# Mutating a minibinder against Glr2692

The target was the Glr2692 protein from Gloeobacter violaceus.

Target sequence: MAMVEAYCFGAGHLHMRSIVIHLADTTREAVRTQLSEIAEYTSGDEWRYPHRSSAPVLYIQFYDDYEREVEPGEMNSLASELDQMPSVSIIAHVSGRVPGGAEVRWFTESVLGTFRGLAQDEYSPHYWTVAEIRSQAIAHGHPFFDYEGWHENTPAV

Starting minibinder: MSIEEKRRVYMKRFIKDSWGNFKDLAKEWLAENGYPPLSDEEIWELRKEFIKDEFGADVDEILK

Modelled complex:
């Protein structure tokens, strides 16, 4: 156990990794309520996940300015996939102390199980549905949030 | 955005947008544990250490 833990942390701090979840047909208040049920509210519309953890894995906030930070073509693609402009977007930042993949999947599945939406990881242009995440579907050679696969086993392309 | 652009944008965003929450939590923790209050500047130094410890990032370099 100590040797395995040292291996995870002995590879150095992981940089911050983030995912964005875009939701349709909902409100900021409805999302705030759901986030407060599955994650620990702290202050200023910020949450930590898992709920009841002294060592949080995810740091969660609303992403209010997403459309201002991406190219119009990217917004058009998202709106096409979502069949509308997202009504609420959220971002989750993953602690650099742990891999975080299981927590990312569980959190994302919980949110997209309640609200219609799509998730993005940092690694590909693919917008992920809850069905794809649950089934561990492959896009661009990788499942959702495959940090290790993208960095240690990058496809030749 | 490229992966590198996303990482920089998201980290900068976290540093700036989460500051108020960090300040509130730090002040609450200090009071609950009987420590004297710290100034905003002192709490900002704690936050830079937190970002370095949690994400391996240098706040001053990122906000430069």
């Amino acid at each position: 156990m100590a040797m395995v833990e040292a291996y995870c942390f002995g590879a150095g701090h992981l940089h911050m990794r983030s995912i964005v979840i875009h939701l349709a047909d909902t409100t900021r208040e409805a999302v705030r309520t759901q986030l407060s049920e599955i994650a620990e509210y702290t202050s200023g519309d910020e949450w930590r996940y898992p709920h009841r953890s002294s060592a949080p894995v995810l740091y969660i906030q609303f992403y209010d300015d997403y459309e201002r930070e991406v190219e119009p073509g990217e917004m058009n693609s998202l709106a096409s996939e979502l069949d509308q402009m997202p009504s609420v977007s959220i971002i989750a930042h993953v602690s650099g102390r742990v891999p975080g993949g299981a927590e990312v999947r569980w959190f994302t599945e919980s949110v997209l199980g309640t609200f219609r939406g799509l998730a993005q990881d940092e690694y590909s242009p693919h917008y992920w549905t809850v069905a794809e995440i649950r089934s561990q579907a492959i896009a661009h050679g990788h499942p959702f949030f495959d940090y290790e696969g993208w960095h240690e086993n990058t496809p030749a392309v | 955005m490229s992966i590198e652009e996303k990482r920089r944008v998201y980290m900068k965003r976290f540093i700036k947008d989460s500051w108020g929450n960090f300040k509130d939590l730090a002040k609450e923790w200090l009071a609950e544990n009987g420590y004297p209050p710290l100034s905003d500047e002192e709490i900002w130094e704690l936050r830079k250490e937190f970002i370095k410890d949690e994400f391996g990032a240098d706040v001053d370099e990122i906000l430069k």

Every structure and outcome here came from computation, and no affinity was measured.

## 1. E54K

E54, on the binder's second helix, formed a salt bridge with target R97 and hydrogen bonds with Y59 and S95, while its backbone bonded to that of G96. Mutation to lysine was predicted to diminish binding sharply, and the mutant could not be placed reliably on the target. Reversing the charge probably turned attraction to R97 into repulsion.

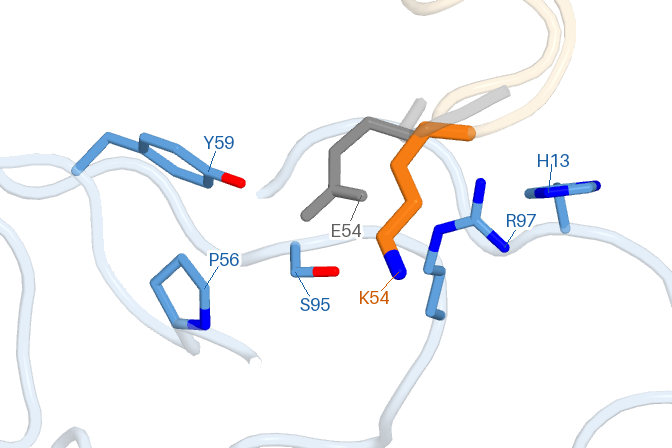
E54K is overlaid on the parent's pose, with the old side chain gray, the new one orange, and target residues including Y59, S95 and R97 blue. The close-ups each come from a single predicted structure, whose polar contacts are dashed; a bond that most other predictions lack is treated as absent in the text.

## 2. F14S

In the binder's first helix, F14 rested against target M16, Y59 and H93. The serine mutant scored far below the parent and had no dependable docking position. A small polar side chain presumably could not cover the surface that the aromatic ring had buried.

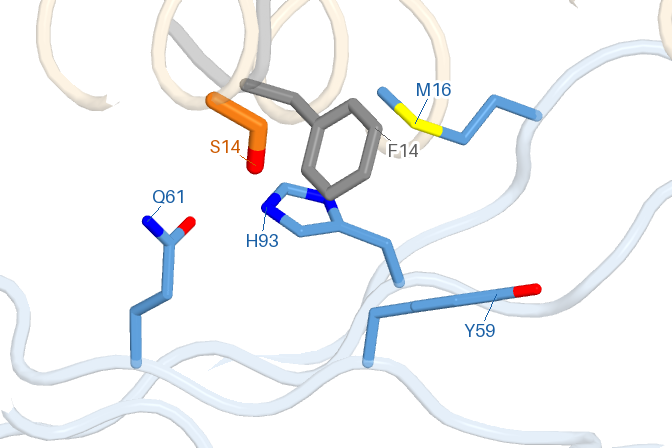
F14S is overlaid on the parent's pose beside target M16, Y59 and H93.

## 3. E54S

This mutation put serine in place of the glutamate that engaged target Y59, S95 and R97. The mutant came out far behind in the prediction, with its placement uncertain. Serine can form hydrogen bonds, but it is short and neutral, so it probably could not replace a carboxylate reaching toward R97.

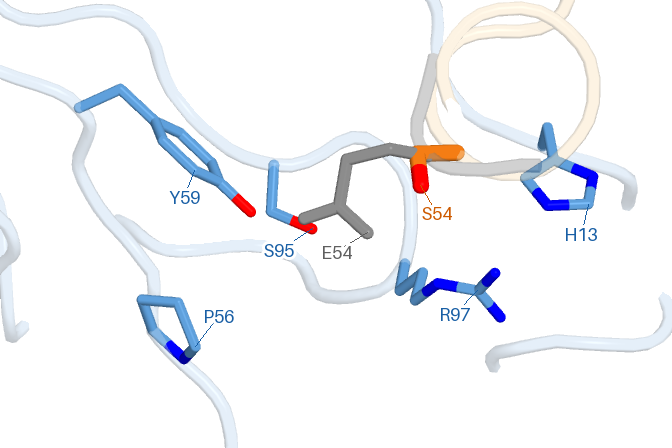
E54S is overlaid on the parent's pose near target Y59, S95 and R97.

## 4. R13K

Binder R13, on the first helix, lay against target Y63 and paired with E69. With lysine, predicted binding was essentially unchanged, and the parent was retained. K13 formed a salt bridge with target D65 instead, bonded to the backbone of F62, and touched Q61, Y63 and I91. With several acidic residues nearby, this patch seemed able to accommodate either long, positive side chain.

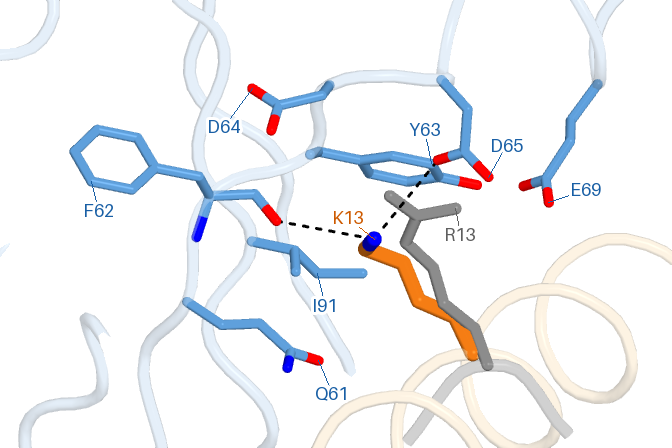
R13K is shown with target Q61, F62, Y63, D65 and E69.

## 5. D17K

D17, also on the binder's first helix, only grazed target E46 and Q61. The lysine mutant was predicted to bind more tightly and became the new parent.

K17 made equally marginal contact with the same residues. Farther along the helix, binder I3 and R7 gained packing against target E122, and R7 moved from H15 and H151 toward M16, while K6 lost its E122 contact. Removing a negative charge near E46 may have helped, but the contacts did not establish a cause.

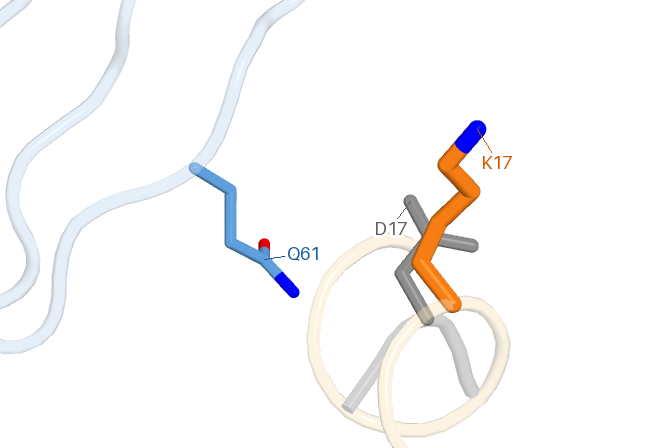
D17K is shown beside target Q61.

## 6. R7I

In the new parent, R7 on the first helix packed against target M16 and E122 and formed a salt bridge with the latter. Isoleucine was predicted to weaken binding greatly, and no convincing complex emerged. Its branched hydrocarbon side chain could offer packing but no charge, so losing the partner for E122 was a likely cause.

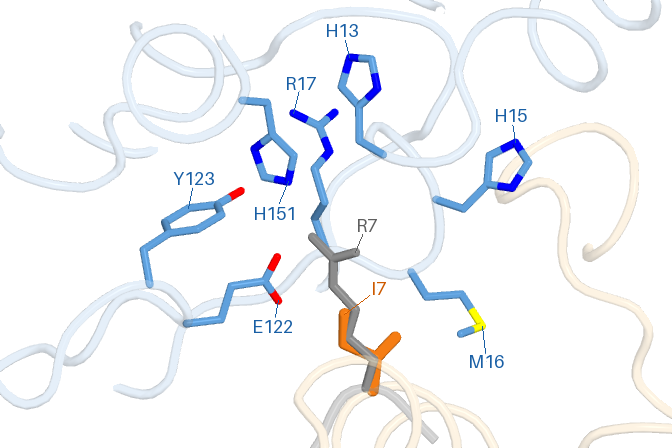
R7I is overlaid on the parent's pose near target H15, M16 and E122.

## 7. E54Q

Binder E54 still bonded to target Y59 and S95 and paired with R97 when it was changed to glutamine. This mutant scored far below the parent, without a trustworthy pose. Glutamine keeps nearly the same length and shape, but its amide is neutral. Together with the lysine and serine results, this suggested that the site needed the negative charge itself.

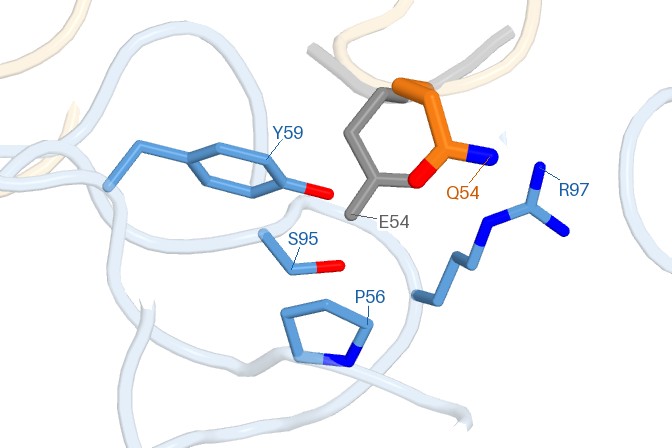
E54Q is overlaid on the parent's pose with target Y59, S95 and R97.

## 8. G56S

G56 sat in the loop after the binder's second helix, just brushing target H15. Serine brought a steep drop in predicted binding, and the model could not settle on a docked arrangement. So light a contact explained little. Glycine may have allowed a backbone turn, or a close approach to the target, that a side chain would hinder.

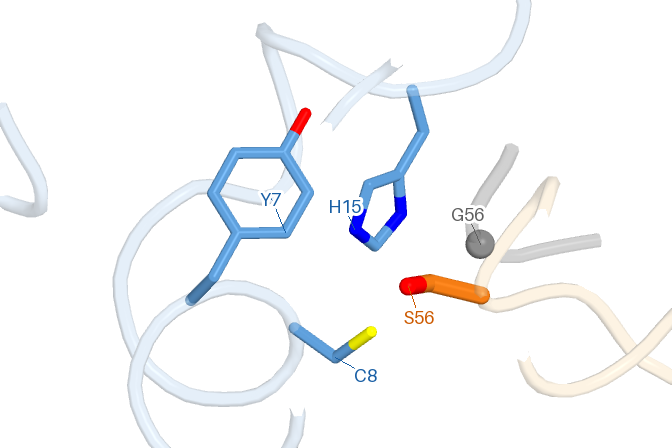
G56S is overlaid on the parent's pose near target Y7, C8 and H15.

## 9. K17R

Binder K17, at the fringe of target E46 and Q61, was exchanged for arginine. The mutant fell far behind in the prediction and lacked a reliable pose. Since both residues are positive, charge alone could not account for the preference at position 17. The larger guanidinium group may have fitted poorly, although the contacts left the question open.

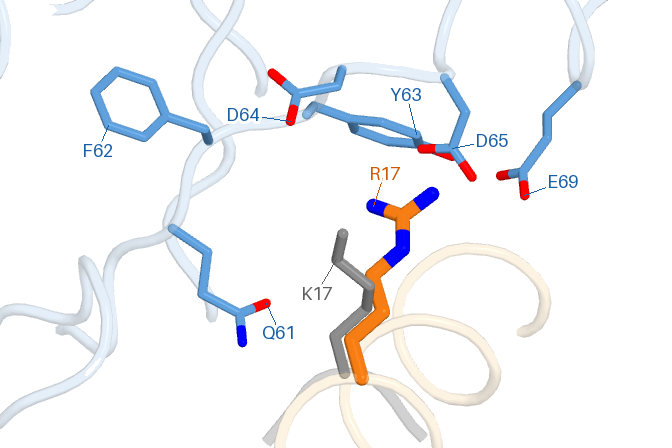
K17R is overlaid on the parent's pose near target Q61, Y63 and D65.

## 10. F14P

The ring of binder F14 now lay against target Y59, Q61 and H93. Proline in its place was predicted to diminish binding severely, leaving the complex poorly defined. As with serine, the broad aromatic surface was gone. Proline also lacks a backbone NH and may have disturbed the first helix.

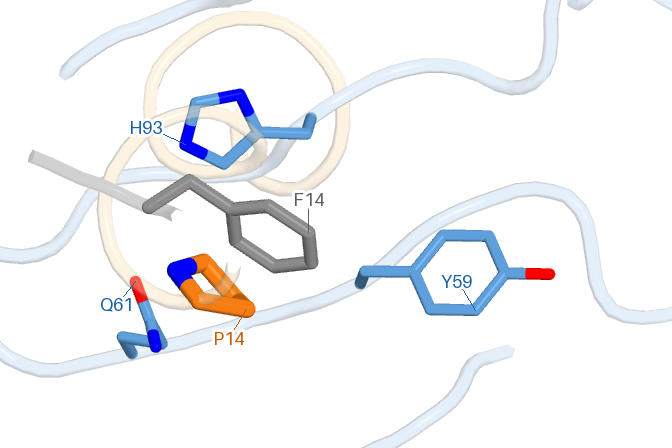
F14P is overlaid on the parent's pose beside target Y59, Q61 and H93.

## 11. Y35L

Y35, in the loop between the binder's helices, had no persistent contact with the target. The leucine mutant scored level with the parent and was not carried forward. L35 also stayed clear of the target, which probably explained why losing the ring mattered so little.

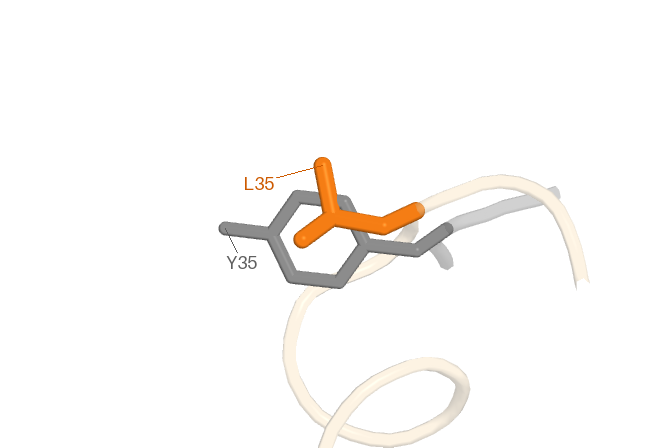
Y35L is shown with no target residue close enough to draw.

## 12. Y10R

From the binder's first helix, Y10 packed against target V20, Y63 and I91. Arginine was predicted to boost binding, so this mutant, which also carried D17K, became the parent.

R10 kept the I91 contact and formed a hydrogen bond with target S18, while giving up the packing on V20 and Y63. Arginine combines a hydrocarbon stem with a polar tip, which plausibly suited strands that presented both a hydrophobic side chain and a hydroxyl.

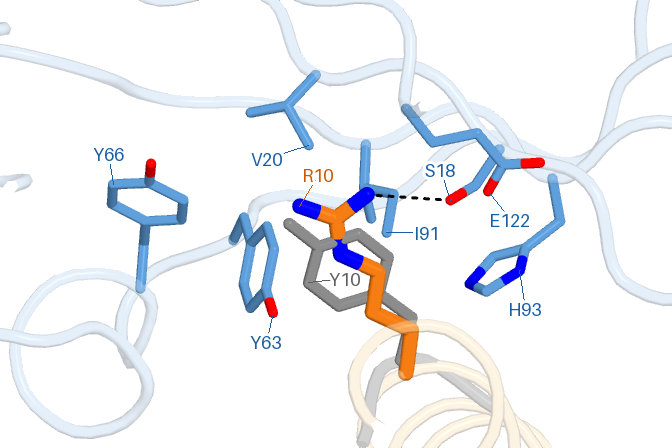
Y10R is shown with target S18, V20, Y63 and I91.

## 13. F14D

Aspartate was next substituted for binder F14, the ring lying on target Y59, Q61 and H93. The mutant was predicted to bind far more weakly, and its position on the target was unresolved. Aspartate removed the ring and put a charge where shedding water would probably be costly. Like serine and proline, it pointed to a need for a large nonpolar surface.

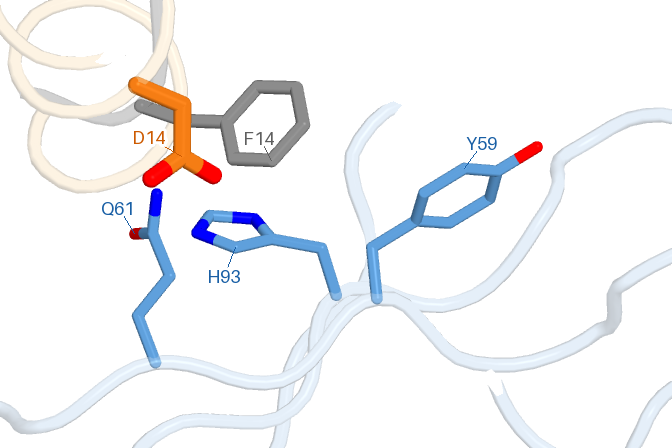
F14D is overlaid on the parent's pose next to target Y59, Q61 and H93.

## 14. R7Y

Binder R7, which touched target M16 and formed the salt bridge with E122, was mutated to tyrosine. The result scored far below the parent.

Y7 packed against target H15 and M16 but did not engage E122. Binder K6 gained a hydrogen bond to the E122 backbone, while F55 lost its backbone bond to M16 and its contact with H93. As with isoleucine, a neutral side chain apparently could not make up for the charge pair.

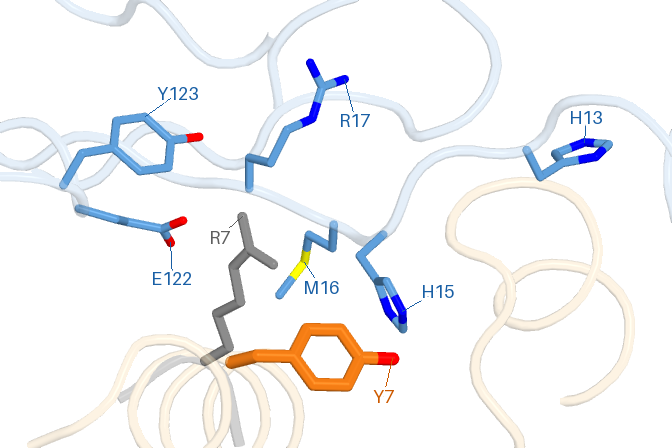
R7Y is shown with target H15, M16 and E122.

## 15. F50L

F50, on the binder's second helix, leaned against target Y59. Changing it to leucine made no appreciable difference to predicted binding, and the parent stayed in place. L50 no longer touched the target consistently, and binder R13 lost its packing against D65. The F50 contact therefore seemed dispensable, perhaps because binder F14, E54 and F55 also covered Y59.

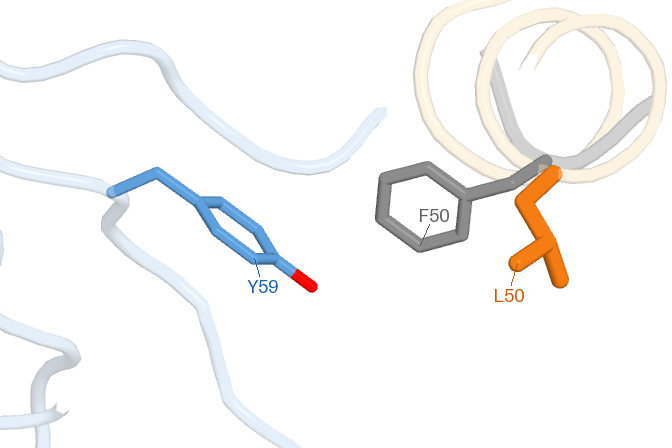
F50L is shown beside target Y59.

## 16. Y35K

Lysine was introduced at binder Y35, the loop position without a lasting target contact. Mutant and parent came out about even in the prediction, and the mutation was not kept. K35 made no regular contact either. Tolerance of both leucine and lysine suggested that this position had little influence on the interface.

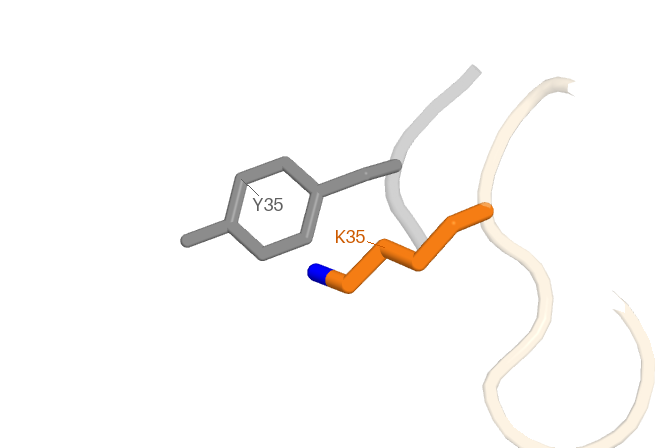
Y35K is shown with no target residue within drawing range.

## 17. G56P

Binder G56, the loop residue skimming target H15, was replaced with proline. Predicted binding diminished greatly, and the binder shifted on the target.

P56 had no stable target contact. Binder R7 lost its packing on M16, R13 lost its hydrogen bond to Q61, and F14 moved off Y59 toward M16, while N21 gained contacts with E46 and Y59. Taken with the serine result, this suggested that the loop relied on glycine's small size or backbone freedom.

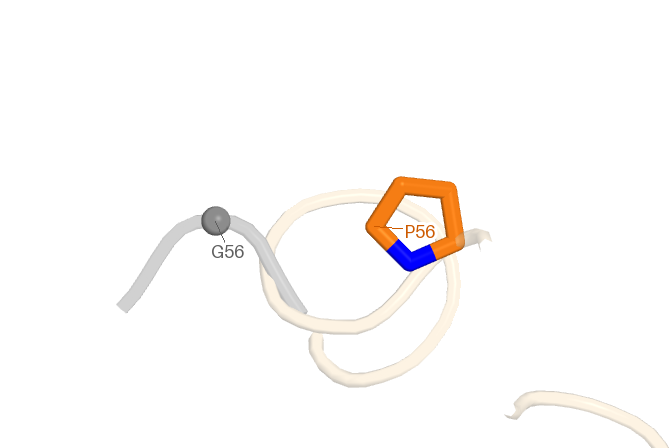
G56P is shown with the parent binder overlaid on the new pose and no target residue near enough to draw.

## 18. R10A

Binder R10, which bonded to target S18 and rested on I91, was shortened to alanine. The mutant came out far behind the parent in the prediction.

A10 only skirted target M16, S18 and H93. Nearby, binder V9 lost contact with E69, and R7 traded M16 for H15. Both tyrosine and arginine had been long enough to reach I91, so the loss of that reach probably contributed to the drop.

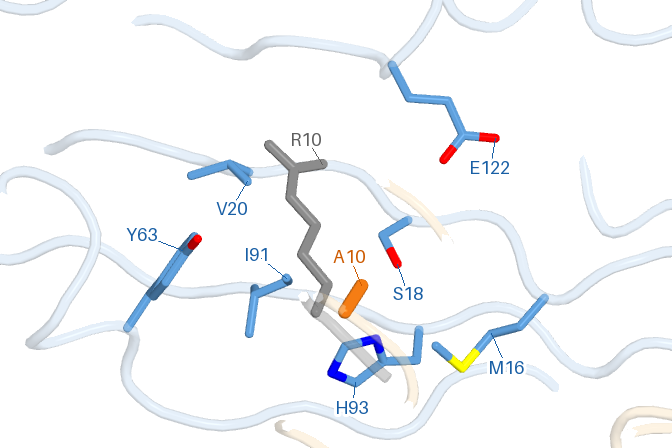
R10A is shown with target M16, S18, I91 and H93.

## What the predictions favored

The best design was mutant 12, carrying D17K and Y10R. It scored far above the starting design, and its interface was predicted with confidence.

Final sequence: MSIEEKRRVRMKRFIKKSWGNFKDLAKEWLAENGYPPLSDEEIWELRKEFIKDEFGADVDEILK

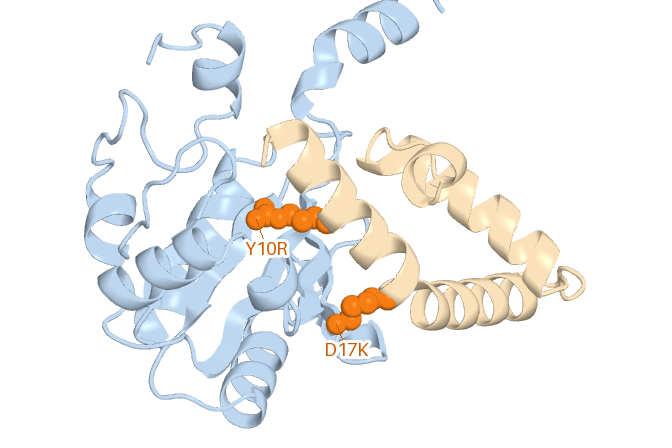
The final complex is shown with the target pale blue, the binder pale orange, and the side chains that differ from the start as orange spheres.

The predictions favored a large nonpolar ring at binder position 14, against target Y59, Q61 and H93, together with two salt bridges: binder E54 with target R97, and binder R7 with target E122. Position 10 called for a long side chain reaching target I91, with arginine preferred and also bonding to S18. Lysine did best at binder position 17, for unclear reasons, and glycine at 56.

Binder position 13 accepted either arginine or lysine near the target's acidic D65 and E69. Position 50 tolerated leucine, and position 35 both leucine and lysine. Binder S18 and N21 formed hydrogen bonds around target E46, and binder F55 packed against target Y59 and H93 through S95, but their importance was not tested by mutation.

The changes to avoid, according to the predictions, were removing the ring at 14, neutralizing 7 or 54, reversing the charge at 54, truncating 10, and replacing the glycine at 56. Even the conservative E54Q and K17R were strongly disfavored, so chemical resemblance alone was a poor guide to what this target would accept.